Engineer: What surface does the binder cover?

Analyst: The target is a glutathione S-transferase domain protein from Actinomycetes. The binder, a nanobody, covers a patch of helix and loop where leucines, a tyrosine and prolines lie alongside charged residues. Nothing here is measured: both structures and outcomes come from prediction.

Engineer: These are the sequences, numbered sequentially along each chain rather than by an antibody scheme.

Target: MAAHHCELLAHICGEAEWLAAQASSAHTPPSLEEVGFIHLSAPRQVHVPANLLYAGRDDLVLLLVEPGRIEAPIRWEQGVPPAADGSLFPHLYGPLPCAAVRGARPYRPGPDGAFAPLEL

Starting nanobody: QVQLQESGGGLVQAGGSLRLSCAASGYTVSGNYNGWYRQAPGKEREFVAAITPNGILQYADSVKGRFTISRDNAKNTVYLQMNSLKPEDTAVYYCAAFVSSGDGSWYWGQGTQVTVSS

Here is the predicted structure of the unmutated complex.
């Protein structure tokens, strides 16, 4: 099998919120109304916002997102807050269709209280 | 309803100090991300300082050693102590919070003006 040339992206959301999104066929988190986009991450980035913003949560789901199944623009821009190494984060300027989600799994801190990078 | 109300801005001479306050309601500052951002005329809003849910402090390079973020959990208030102020610190300063319940949401105050005269 040829390796995928387009890497999956990641999205952090609440478990209850993901269940609700599946009933309505799209995920529309508050950021979409607030700033016009949904926060995504590359797999190796996702632990950064998780540890920075979601410390102590044990009810998160990590969505594996296929950008090729999304029509709305994805732009790589400065994160909120900016990454210490200056790397950019993918921002999705529209709803996240459930059909673009290739997988969903619990995302919990490890024994040291830290979220790990997503390894695919 | 989450609300953030900034206070403590004003006009100050270069080299002076100001302390900004952000009174929060509708969530507890302890256990959530709280920060300060600023926006000068004609520029993008930029990060200044933050305190993470687990108490780690972060600062923009331009303010390290001069600004100190802190919180008072009993008063549900976040502070920004600004020392050694420079004219380039002139901006509207916004209190920000990321309240991590559910999907998590960002909340912003209305801003307080800080003007540093040379």
């Amino acid at each position: 099998m040829a390796a995928h040339h387009c890497e999956l992206l990641a999205h952090i959301c609440g478990e209850a919120e993901w269940l609700a999104a599946q009933a309505s066929s799209a995920h529309t988190p508050p950021s979409l109304e607030e700033v016009g986009f949904i926060h995504l991450s590359a797999p190796r980035q996702v632990h950064v916002p998780a540890n920075l913003l979601y410390a102590g949560r044990d009810d998160l789901v990590l969505l594996l997102v296929e950008p090729g199944r999304i029509e709305a623009p994805i732009r790589w821009e400065q994160g909120v807050p900016p990454a210490a190494d200056g790397s950019l984060f993918p921002h999705l300027y529209g709803p996240l269709p459930c059909a673009a989600v290739r997988g969903a799994r619990p995302y919990r801190p490890g024994p040291d209280g830290a979220f790990a990078p997503l390894e695919l | 309803q989450v609300q953030l109300q900034e206070s403590g801005g004003g006009l100050v001479q270069a080299g002076g100090s100001l302390r900004l306050s952000c009174a929060a309601s509708g969530y507890t500052v302890s256990g959530n991300y709280n920060g300060w951002y600023r926006q000068a005329p004609g520029k993008e809003r930029e990060f200044v300082a933050a305190i993470t849910p687990n108490g780690i402090l972060q600062y923009a390079d331009s303010v390290k050693g001069r600004f100190t973020i802190s919180r008072d959990n009993a008063k549900n208030t976040v502070y920004l102590q600004m020392n050694s102020l420079k004219p380039e610190d002139t901006a509207v300063y916004y209190c920000a919070a990321f309240v991590s319940s559910g999907d998590g949401s960002w909340y912003w105050g209305q801003g307080t003006q800080v003007t540093v005269s040379s």

The first mutant is S100P. In the binder's CDR3, S100 rests on target Y54 and makes a backbone hydrogen bond to R57. What happens?

Analyst: It is predicted to impair binding. Proline keeps both interactions and also packs against R57, so the contacts don't explain the loss. We keep the starting sequence as the working design.

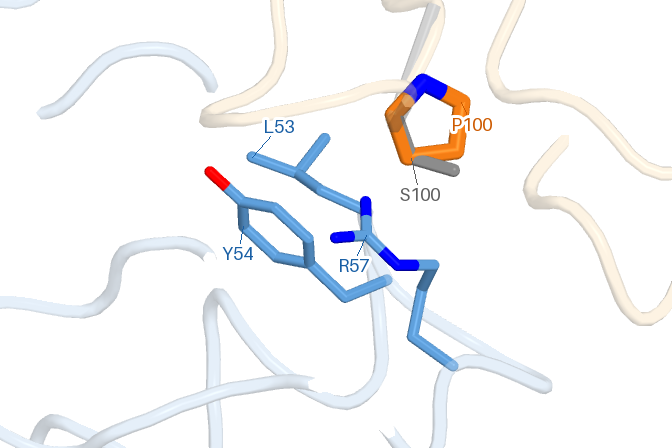
S100P beside target L53, Y54 and R57, with the old side chain gray, the new one orange and target residues blue. Here and below, any dashes link polar atoms that lie close in one sampled model; the description keeps to bonds found in a majority of the models.

Engineer: What about N54I/W106V? N54 in CDR2 grazes target A55, while W106 in CDR3 lies against target L53, V80 and P81.

Analyst: That is expected to hurt badly, and no reliable pose emerges. Valine probably cannot cover the nonpolar surface that tryptophan spans, though either mutation could be responsible.

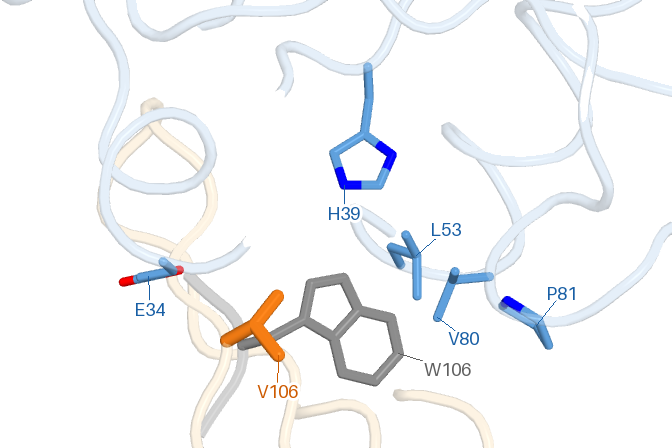
W106V overlaid on the earlier pose, near target L53, V80 and P81.

Engineer: And Y33F/P53A? Y33 in CDR1 contacts target L53 and P81, and P53 in CDR2 contacts target A55.

Analyst: The modelled interface improves, making this the working design. F33 keeps the tyrosine's contacts. A53 packs on target L53 and forms a backbone-to-backbone hydrogen bond with L52, while binder N54 settles against target N51. Replacing proline frees a backbone NH, which may explain the bond, but neither mutation is tested alone.

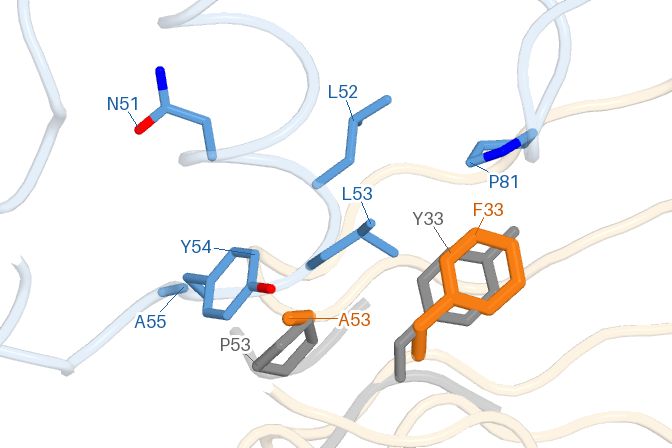
Y33F/P53A with target N51, L52, L53, A55 and P81.

Engineer: Next is T52A/S105A. T52 in CDR2 sits on target L52, and S105 in CDR3 hydrogen-bonds to target E34.

Analyst: The pair is predicted to boost binding, and both carry forward. A52 still meets L52, as binder Q58 now does too. A105 only brushes P30 and E34, so the serine's bond appears dispensable. A smaller residue at 52 may let CDR2 sit closer, although the credit could belong to either mutation.

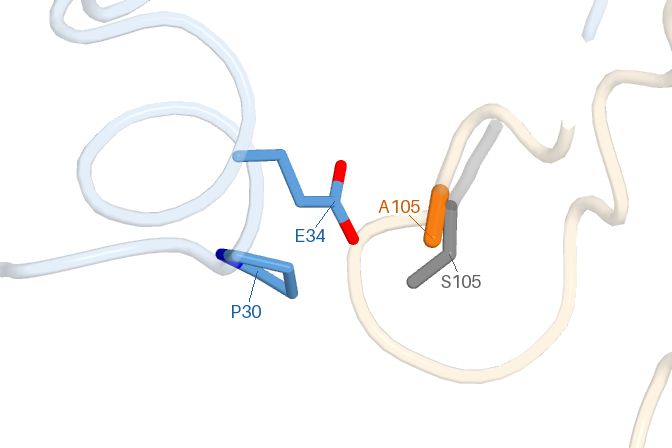
S105A beside target P30 and E34.

Engineer: F98 in CDR3 packs against target L53 and Y54. How does F98L fare?

Analyst: The modelled interface deteriorates sharply, with no dependable pose. Leucine is hydrophobic too, but presumably lacks the broad, flat face this spot needs.

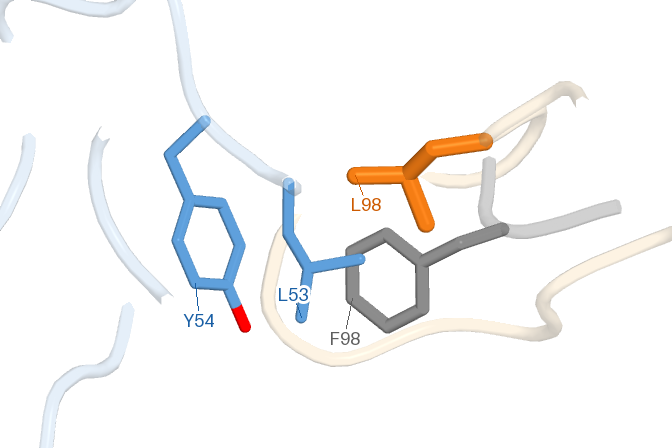
F98L beside target L53 and Y54.

Engineer: And F98M, at that same contact with L53 and Y54?

Analyst: It is also expected to hurt greatly, again leaving the pose uncertain. A flexible chain does no better than a branched one, suggesting that the aromatic ring itself matters.

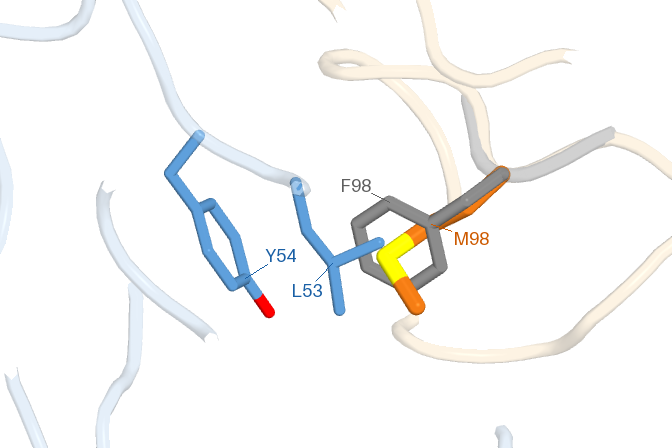
F98M overlaid on the earlier pose, beside target L53 and Y54.

Engineer: S101 in CDR3 only skims target R57. What does S101D do?

Analyst: Predicted binding is essentially unchanged, so serine stays. Aspartate remains at the fringe of R57 and forms no salt bridge. Opposite charges need suitable geometry to pair well.

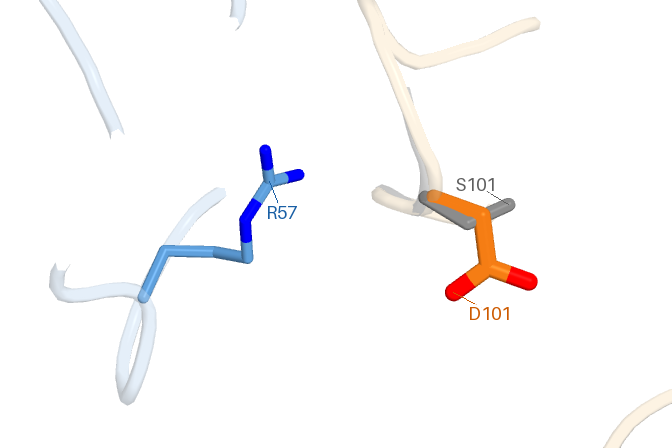
S101D near target R57.

Engineer: Consider F33M/G102R. F33 lies on target L53 and P81, and G102 in CDR3 has a backbone hydrogen bond to R57.

Analyst: This is predicted to diminish binding severely. M33 retains its partners, but R102 finds no stable contact. Binder S100 gains a bond to the target L53 backbone, while binder D103 loses its G14 bond and moves off E17. That suggests a displaced CDR3, though losing the ring at 33 may contribute.

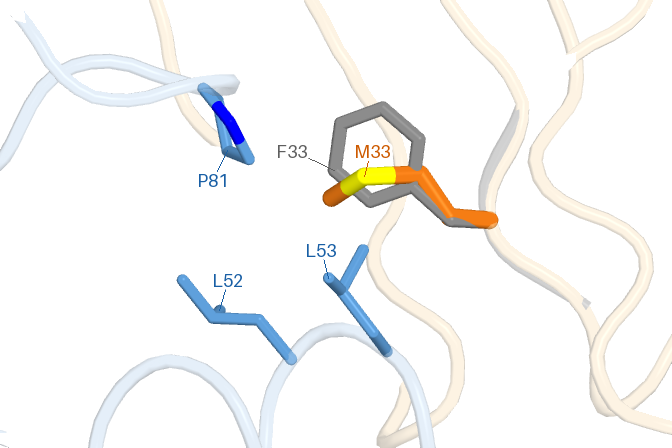
F33M with target L52, L53 and P81.

Engineer: What about G104Q/A105V in CDR3? G104 lightly touches target P30 and Y54, and A105 lightly touches P30 and E34.

Analyst: The modelled interface deteriorates. Q104 hydrogen-bonds to E17 and packs on Y54, V105 presses against P30 and E34, and S100 bonds to the L53 backbone. However, the bonds from G102 to R57 and from D103 to G14 disappear. The added bulk seems to reshape the loop at a cost exceeding the gains.

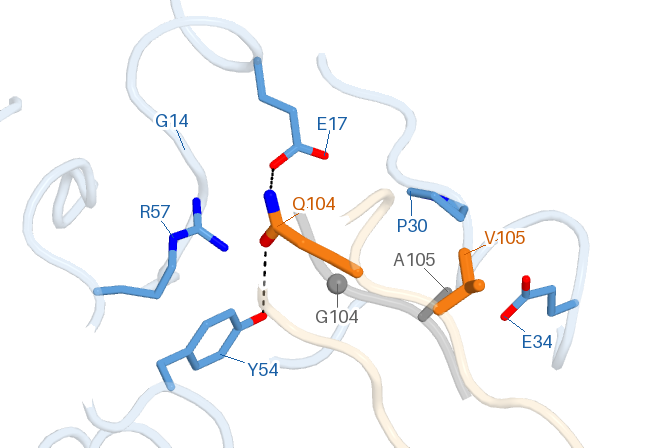
G104Q/A105V among target G14, E17, P30, E34, Y54 and R57.

Engineer: Binder A53 bonds to the target L52 backbone and packs on L53. What follows from A53G?

Analyst: It is expected to hurt. Glycine loses both interactions, merely grazing L52, and binder N54 stops packing on N51. Alanine may offer a balance: a free NH, which proline lacks, with more packing and rigidity than glycine.

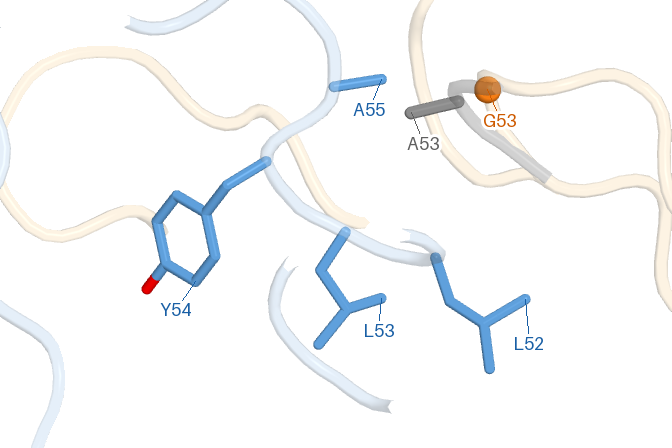
A53G beside target L52, L53, Y54 and A55.

Engineer: Now S100D/G102W. Both original residues make backbone hydrogen bonds to target R57, and S100 also touches Y54.

Analyst: That is predicted to impair binding heavily, and the binder has no convincing placement. Charge at 100 or bulk at 102 could disturb this stretch, but the two effects cannot be separated.

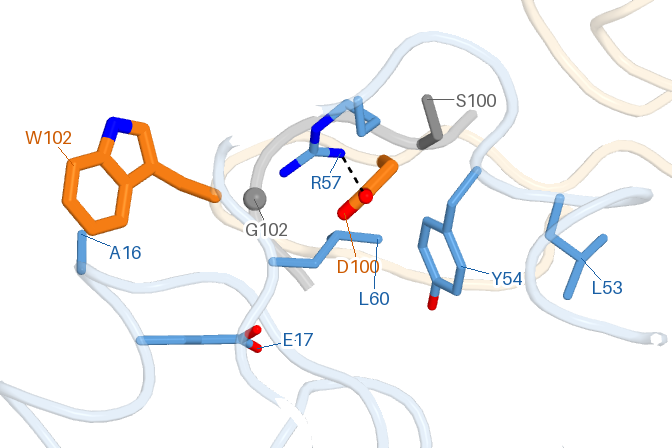
S100D/G102W overlaid with target E17, L53, Y54 and R57.

Engineer: Q58 in CDR2 rests against target L52. How about Q58E?

Analyst: The mutation is predicted to diminish binding. Glutamate has nearly the same shape, yet hardly reaches L52. Its charge probably favors water over a leucine surface.

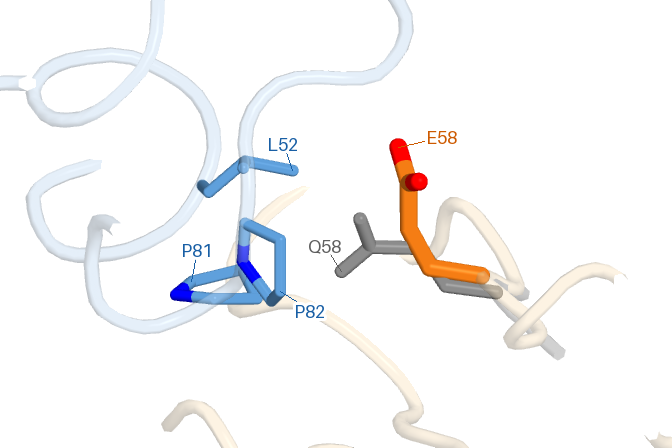
Q58E near target L52, P81 and P82.

Engineer: And A52I/W106F? A52 contacts target L52, while W106 spans L53, V80 and P81.

Analyst: The modelled interface deteriorates greatly. I52 still touches L52, but binder A53 loses its backbone bond and packing, and N54 loses a hydrogen bond to the target N51 backbone. F106 keeps L53 and V80 but misses P81. Crowding in CDR2 and a smaller ring at 106 are both plausible causes.

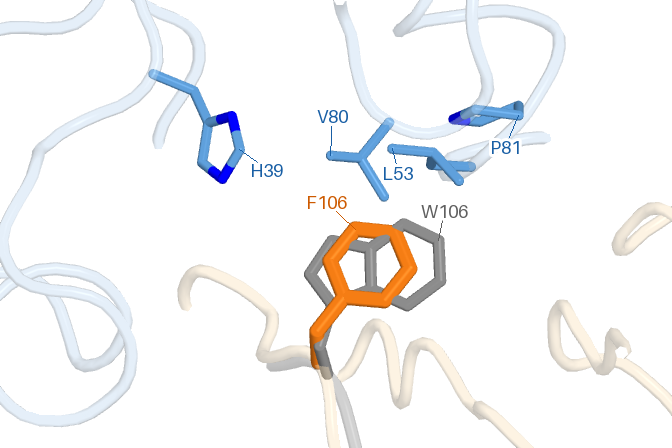
W106F with target H39, L53, V80 and P81.

Engineer: What does G102K do alone, given the glycine's backbone bond to target R57?

Analyst: It is expected to hurt. Lysine makes no lasting contact, and neighboring D103 loses its bonds to target G14 and Y54. Since arginine and tryptophan here also appear in poorer mutants, the loop may need glycine's compactness or backbone freedom.

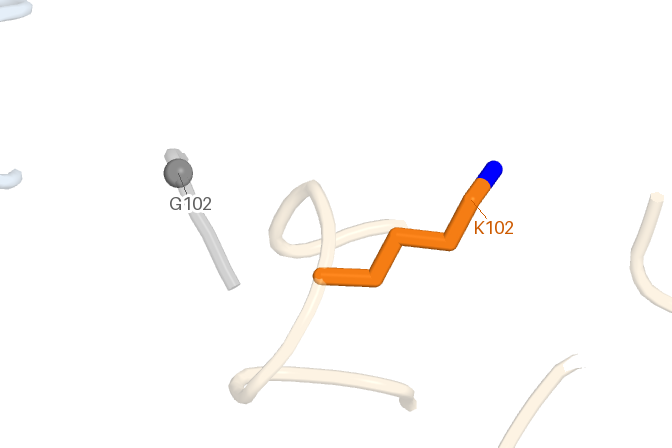
G102K with the earlier binder overlaid on the new pose, and no target residue close enough to draw.

Engineer: Take F98D/S100K. F98 sits on target L53 and Y54, and S100 touches Y54 and bonds to R57.

Analyst: The pair is predicted to impair binding drastically, with no trustworthy pose. Removing the ring is already costly alone, and aspartate suits a nonpolar patch poorly. Lysine near R57 might add repulsion, but its share is unknown.

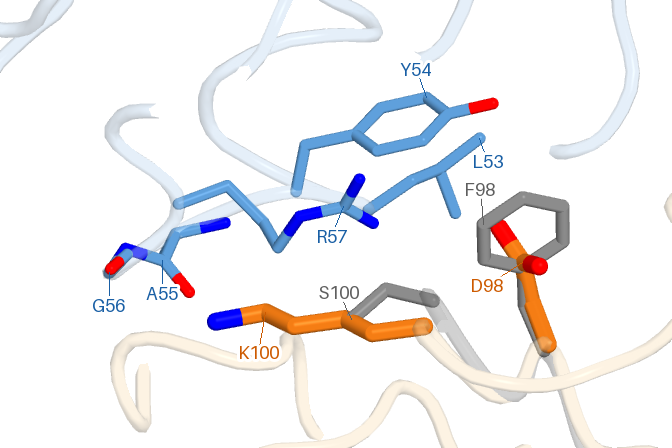
F98D/S100K overlaid on the earlier pose, near target L53, Y54 and R57.

Engineer: What about D103A? This CDR3 aspartate packs on target C13, E17 and P29, and hydrogen-bonds to the G14 backbone. Its own backbone bonds to Y54, and its charge lies close to that of E17.

Analyst: It is predicted to improve binding and joins the working design. A103 gives up the old bonds, makes a backbone hydrogen bond to E17, and packs on E17 and P30. Relieving repulsion between the carboxylates likely outweighs what is lost.

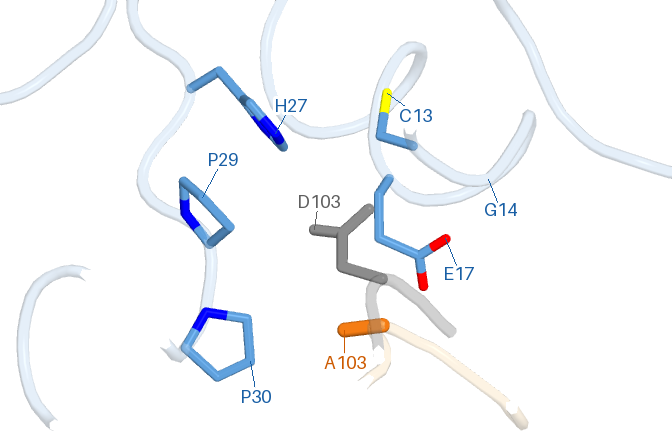
D103A among target C13, G14, E17, P29 and P30.

Engineer: And A52V, where the binder's alanine meets target L52?

Analyst: It is expected to hurt substantially. Valine still contacts L52, but binder A53 leaves target L53, and N54 loses both its bond and its packing with N51. Threonine, isoleucine and valine all branch at the beta carbon, which may hold CDR2 away from the target.

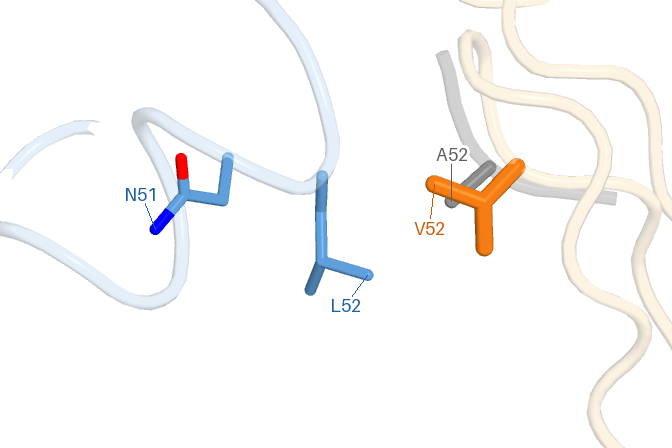
A52V beside target N51 and L52.

Engineer: Which design comes out best overall?

Analyst: The one carrying Y33F/T52A/P53A/D103A/S105A. Its interface is modelled confidently, and its predicted binding is far better than the starting nanobody's.

Final nanobody: QVQLQESGGGLVQAGGSLRLSCAASGYTVSGNFNGWYRQAPGKEREFVAAIAANGILQYADSVKGRFTISRDNAKNTVYLQMNSLKPEDTAVYYCAAFVSSGAGAWYWGQGTQVTVSS

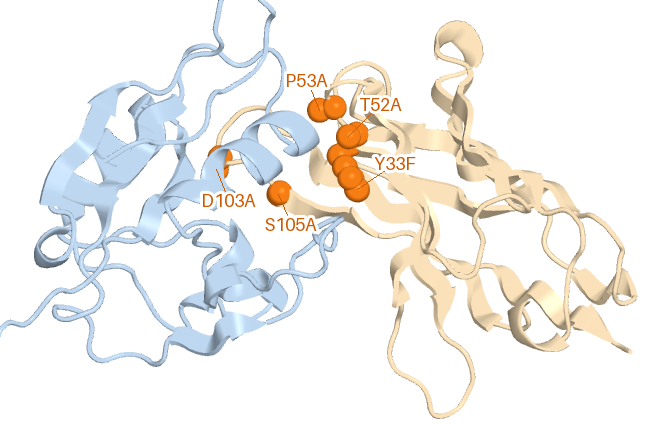
The final complex, with the target pale blue, the binder pale orange and side chains that differ from the start as orange spheres.

Engineer: So what does this target want from a binder?

Analyst: The predictions favor aromatic side chains around target L53, Y54, V80 and P81, supplied by binder F33, F98 and W106, with framework F47 on P82. The case for F98 is strongest, since 33 and 106 only change in paired mutations. Against target N51 to L53, they favor alanines at binder 52 and 53, apparently allowing close backbone contact, with N54 and a neutral Q58 alongside. In CDR3, they favor S100 and G102 bonding to target R57, alanine at 103 beside E17, and small residues at 104 and 105.

They argue against losing the ring at 98, branching at 52, glycine at 53, proline at 100, long side chains at 102, and negative charge at 58 or 103. Extra contacts are not expected to help if they displace those the neighboring residues already make.